# Nanobody edits against a DUF2285 domain-containing protein

The target is a DUF2285 domain-containing protein from Sandaracinobacter neustonicus.

Target sequence: MVESSPVTLDEPPAAEAITAYDHAHLTLYLQLLDFAQCGGDWQQGVREIFEADPTIDPERSRHVYEAHLARARWISEKGYRGLVSGS

Starting nanobody, numbered sequentially: EVQLLESGGGLVQAGDSLRLSCAASGRTFSLVAAGWFRQAPGKEREFVAAINLIGGSTYYADSVKGRFTISRDNAKNTVYLQMNSLKPEDTAIYYCAAITLEGVIDNFGGPIPEYWGQGTQVTVSS

All structures and binding effects here are model predictions, so experiments might show something different.

## The CDR loops and the target's helices

Round 1. The starting nanobody is the first template, the design being edited. What do F29Y and A50S do to it?

Prediction: The pair is predicted to be harmful, so the template stays. In CDR1, Y29 grazes target L30 as F29 does. In CDR2, S50 keeps alanine's contacts with target Y80 and L83, while framework F37 loses target S87. A hydroxyl may suit that greasy surface poorly, but the contacts explain little.

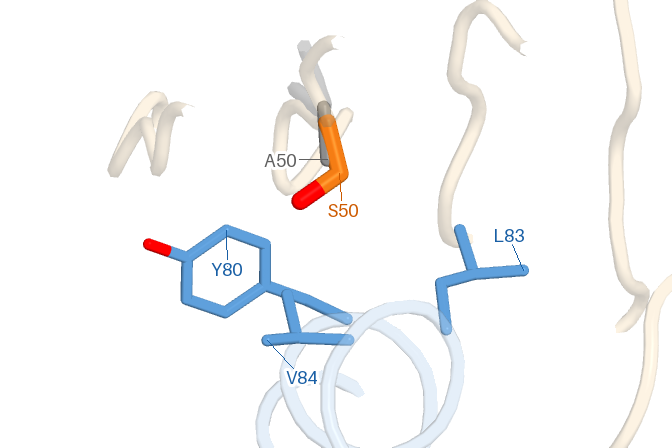
A50S beside target Y80, L83 and V84, with the old side chain gray, the new one orange and target residues blue. Each close-up shows one of several predicted models, with close polar atoms joined by dashes; some don't hold up in repeat predictions, and the text doesn't count them.

Round 2. How does the template fare with Y59L and I105N?

Prediction: These edits are predicted to be very harmful, with no reliable binding pose. In the template, Y59 in CDR2 meets target V84 and makes a backbone hydrogen bond to Y80. I105 in CDR3 rests against target I18, H23, L26 and I75, a largely hydrophobic pocket that probably disfavors a polar amide.

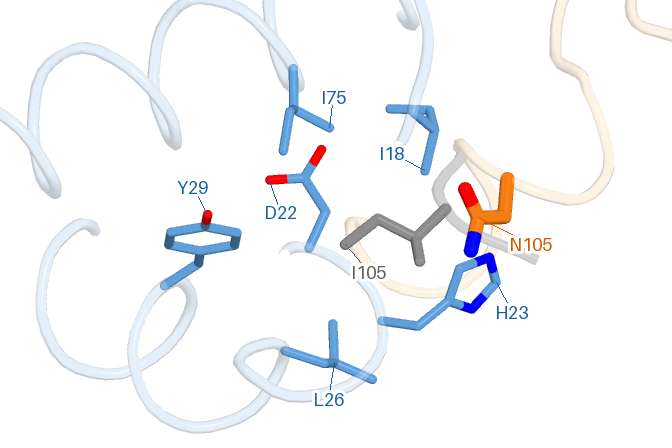
I105N laid onto the template's pose, near target I18, H23, L26 and I75.

Round 3. What follows from S30P with L101N?

Prediction: The predicted effect is very harmful, and the nanobody cannot be placed with confidence. Binder S30 only brushes target L30, but L101 in CDR3 nestles among target L26, Y29, L30, L33 and I75. Asparagine would cover this nonpolar patch poorly, and proline could also distort CDR1.

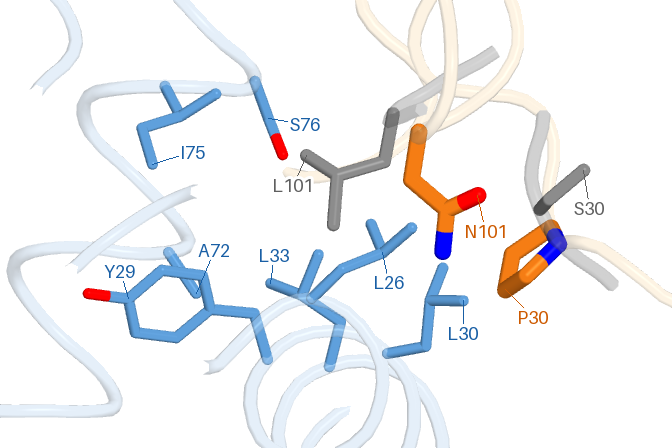
L101N and S30P laid onto the template's pose, near target L26, Y29, L30 and I75.

Round 4. What happens with G35S, N52L and L101P?

Prediction: The trio is predicted to be very harmful, again leaving the pose uncertain. Binder G35 lies at the fringe of target L83, and N52 in CDR2 hydrogen-bonds to target E77, which a leucine side chain cannot do. Proline at 101 lacks leucine's reach and constrains the backbone. Any of the three could contribute.

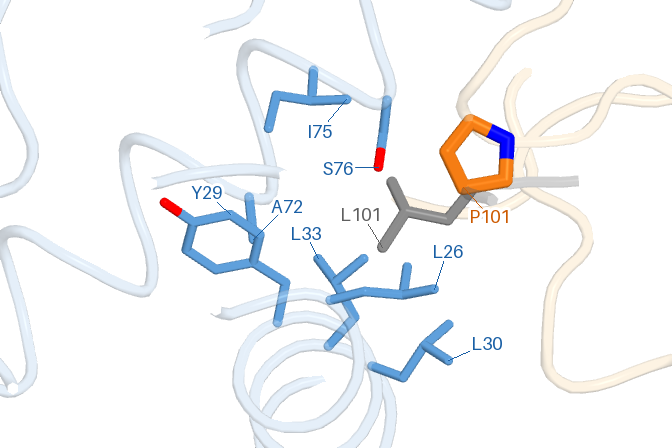
L101P laid onto the template's pose, near target L26, Y29, L30 and I75.

## The Y80 surface and the L26 patch

Round 5. What is the effect of A33V with P111S?

Prediction: Together they are predicted to be helpful, and this design becomes the template. In CDR1, alanine 33 meets only target Y80, whereas valine also reaches G79 and L83. In CDR3, serine 111 trades proline's firm contact with target G82 for light touches on G82 and L83. Binder F37, F47 and A50 each lose some contact. Valine's extra nonpolar bulk may explain the gain, though neither edit is tested alone.

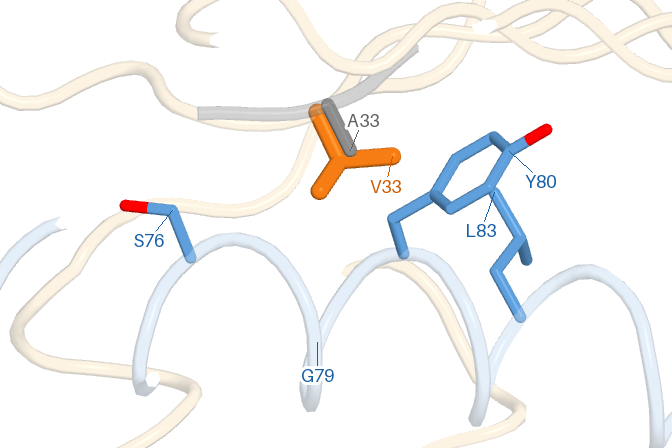
A33V beside target S76, G79, Y80 and L83.

Round 6. How does this template respond to V33D and L101Y?

Prediction: The combination is predicted to be very harmful, and no dependable pose emerges. Aspartate would put a charge where valine meets target G79, Y80 and L83. Tyrosine may be too bulky for leucine's place between target L26 and I75.

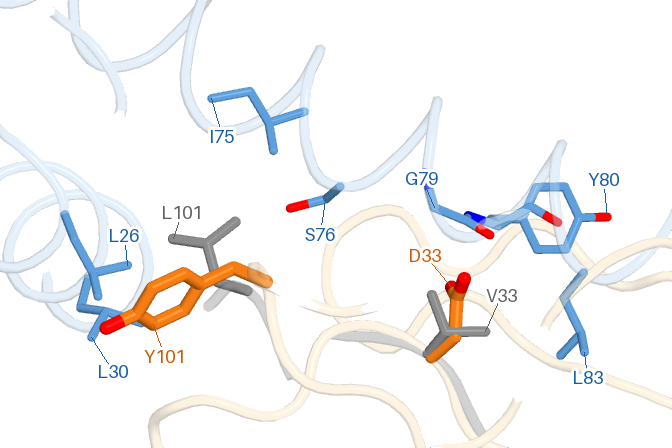
L101Y and V33D laid onto the template's pose, near target L26, I75, Y80 and L83.

Round 7. What comes of N52K, L101P and I105Y?

Prediction: This set is predicted to be very harmful, with the docking left unresolved. Lysine might in principle pair with target E77, but both aliphatic CDR3 side chains around target I75 are replaced too. Their loss could mask whatever lysine does.

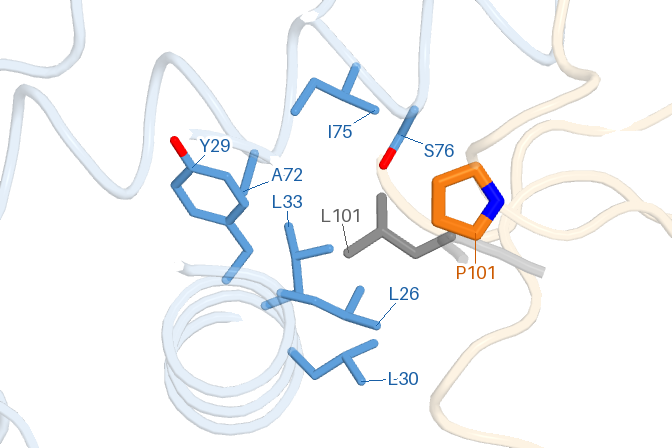
L101P laid onto the template's pose, near target L26, L30, L33 and I75.

Round 8. What do I105L, F108N and S111G do within CDR3?

Prediction: They are predicted to be helpful, and all three join V33 in the new template. L105 keeps isoleucine's contacts with target I18, H23 and I75, and adds D22, L26 and a backbone hydrogen bond to H23. The last two are also present in the starting design. N108 and G111, like their predecessors, only skim the target, and binder V33 loses target G79. Leucine's fit is a plausible but unisolated cause.

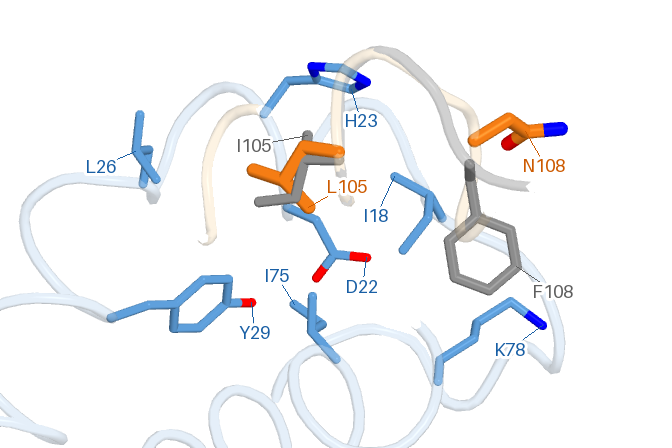
I105L and F108N near target I18, D22, H23, L26, I75 and K78.

## The edges of the interface

Round 9. How do T58L and G109Q affect the template?

Prediction: A very harmful effect is predicted. In CDR2, L58 keeps threonine's backbone hydrogen bond to target Y80. In CDR3, G109 grazes target I18, K78 and G79, while glutamine makes no lasting contact. Binder A50 loses Y80, and V33 regains G79. The loop may need glycine's flexibility, as these modest shifts hardly explain the drop.

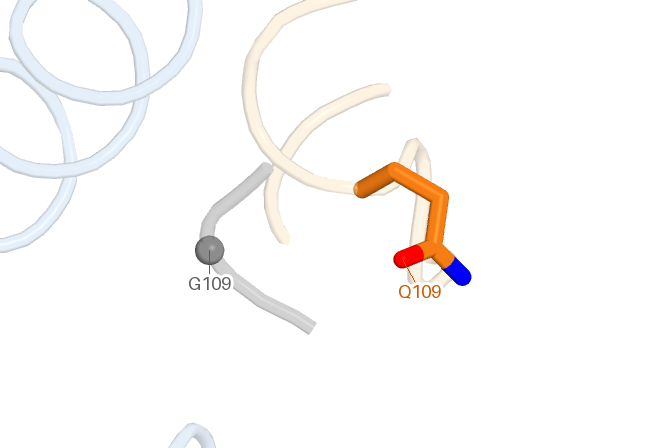
G109Q, with the old binder laid onto the new pose and no target residue close enough to draw.

Round 10. What about A50E, N108Y and G111S?

Prediction: These are predicted to be very harmful, and the pose becomes unreliable. Binder positions 108 and 111 are peripheral, and an earlier template carries phenylalanine and serine there. Suspicion therefore falls on glutamate, which brings bulk and charge to alanine's spot against target Y80.

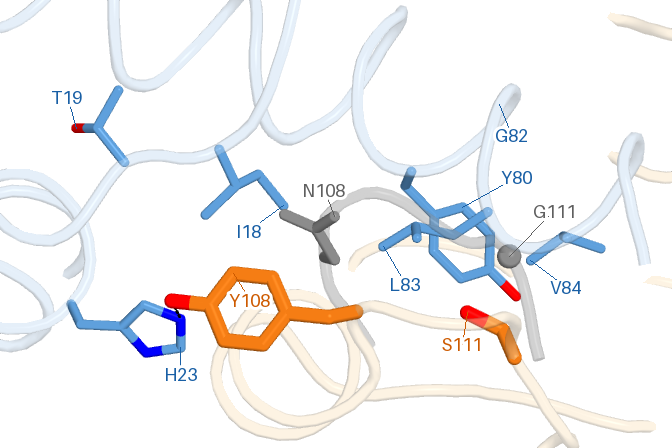
N108Y and G111S near target I18, H23, G82 and L83.

Round 11. What is the result of F29Y with D106F?

Prediction: The result is predicted to be very harmful. Binder F29 now sits against target L30, whereas Y29 only brushes L30 and D34. In CDR3, F106 touches target H23 as lightly as aspartate does, so its ring is probably left exposed. Binder A50 and N52 lose their packing with Y80 and F47 loses S87, despite gains around target G79 and L83.

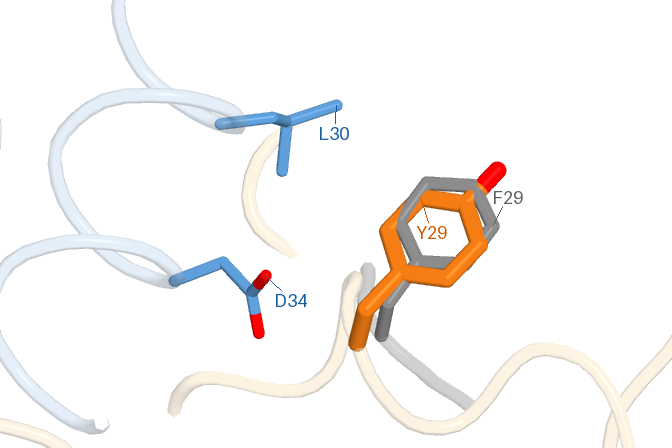
F29Y beside target L30 and D34.

## Around target H23, E77 and L83

Round 12. How does the design fare with N52L, Y59N and L105I?

Prediction: The edits are predicted to be harmful. L52 lies against target S76, E77 and Y80 but gives up the hydrogen bond to E77. N59 still meets target V84. I105 loses target I18, D22 and the backbone bond to H23, supporting the inference that leucine fits this pocket better.

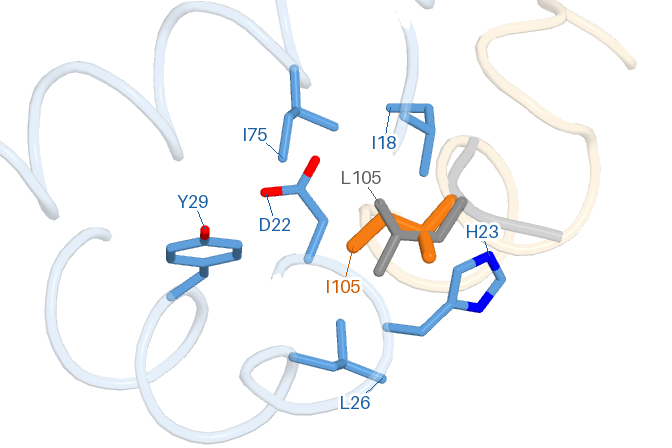
L105I among target I18, D22, H23, L26 and I75.

Round 13. What happens with V33A, L105F and G109S?

Prediction: This trio is predicted to be very harmful. A33 still meets target Y80. F105 keeps leucine's neighbors and adds target Y29, but the backbone bond to H23 disappears. S109 loses glycine's light contacts, and binder V104 loses target G79. The larger ring or the loss of glycine may displace CDR3.

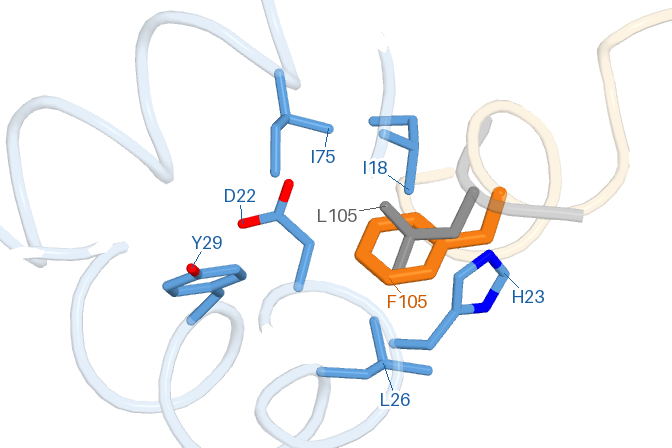
L105F among target I18, D22, H23, L26, Y29 and I75.

Round 14. What do I99Y, L105A and N108F bring to CDR3?

Prediction: They are predicted to be very harmful. Y99 meets target L83 as isoleucine does, and F108 gains a broad footing on target E16, A17, I18, W74 and K78. However, A105 retains only I18 and L26, and binder S57 and T58 lose their hold on target Y80. New contact at the rim apparently cannot offset these losses.

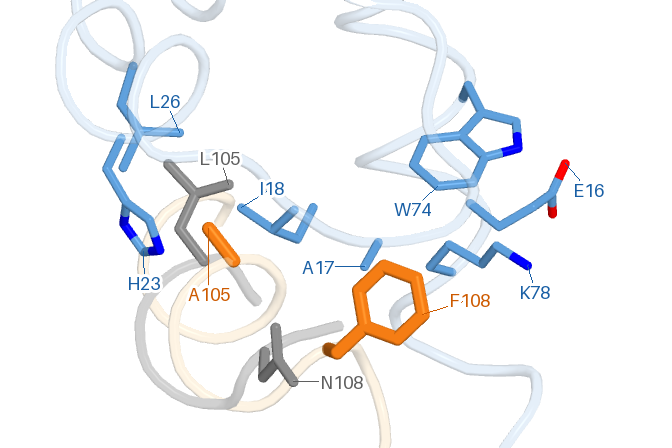
L105A and N108F near target E16, A17, I18, L26, W74 and K78.

Round 15. What follows from S57R, I99N and L101Y?

Prediction: The outcome is predicted to be very harmful, with no trustworthy pose. Arginine replaces a small CDR2 residue against target Y80, asparagine removes a hydrophobic partner of target L83, and tyrosine may crowd the L26 patch. Their separate effects cannot be told apart.

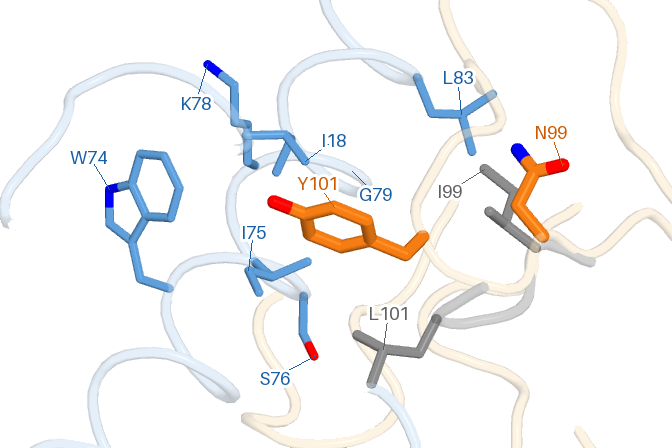
L101Y and I99N laid onto the template's pose, near target I75, S76, G79 and L83.

Round 16. What is the effect of N52D, Y59F and P113F?

Prediction: The set is predicted to be very harmful. F59 keeps target V84 and gains packing and a backbone bond with Y80, although binder A50 loses Y80. In CDR3, F113 meets target L83 as proline does. D52 loses the hydrogen bond to target E77 and sets a like charge near it, a plausible source of harm.

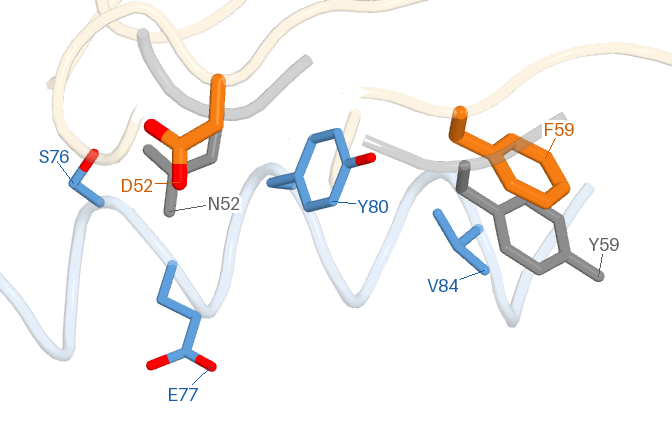
Y59F and N52D near target S76, E77, Y80 and V84.

## What the target asks of a binder

The best design comes from round 8 and differs from the start by A33V, I105L, F108N and P111G. It is predicted to be far better than the starting nanobody, with a confidently modelled interface.

Final sequence: EVQLLESGGGLVQAGDSLRLSCAASGRTFSLVVAGWFRQAPGKEREFVAAINLIGGSTYYADSVKGRFTISRDNAKNTVYLQMNSLKPEDTAIYYCAAITLEGVLDNNGGGIPEYWGQGTQVTVSS

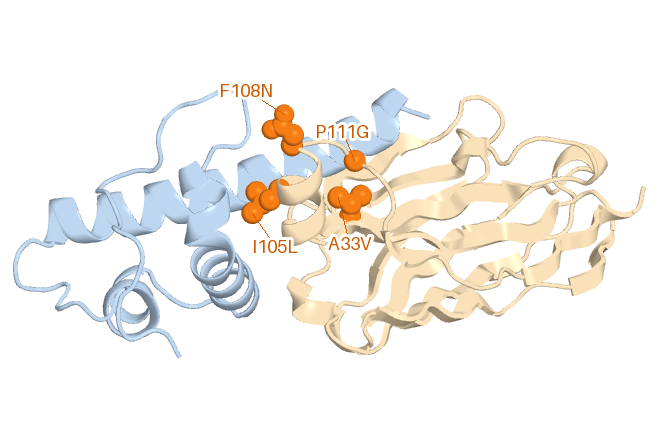
The final complex, with the target pale blue, the binder pale orange and side chains that differ from the start as orange spheres.

Since edits always come in groups, preferences at single positions are inferences. The predictions favor two leucines in CDR3: L101 against target L26, Y29, L30 and I75, and L105 among target I18, D22, H23, L26 and I75, with its backbone bonded to H23. Every design that replaces L101 loses a reliable pose. At 105, isoleucine is workable, while designs with polar, aromatic or tiny residues fare much worse.

Around target Y80, the predictions favor compact nonpolar residues at binder 33 and 50, and neutral N52 to hydrogen-bond with target E77. Binder S57 and the T58 backbone also hold Y80, while I99 and P113 cover L83 and Y59 covers V84. At the edges, they favor keeping F29 and G109, and accept asparagine at 108 and glycine at 111.

They disfavor acidic residues at binder 33, 50 and 52, and extra bulk or rim contacts that come at the cost of the hydrogen bonds to target H23 and E77.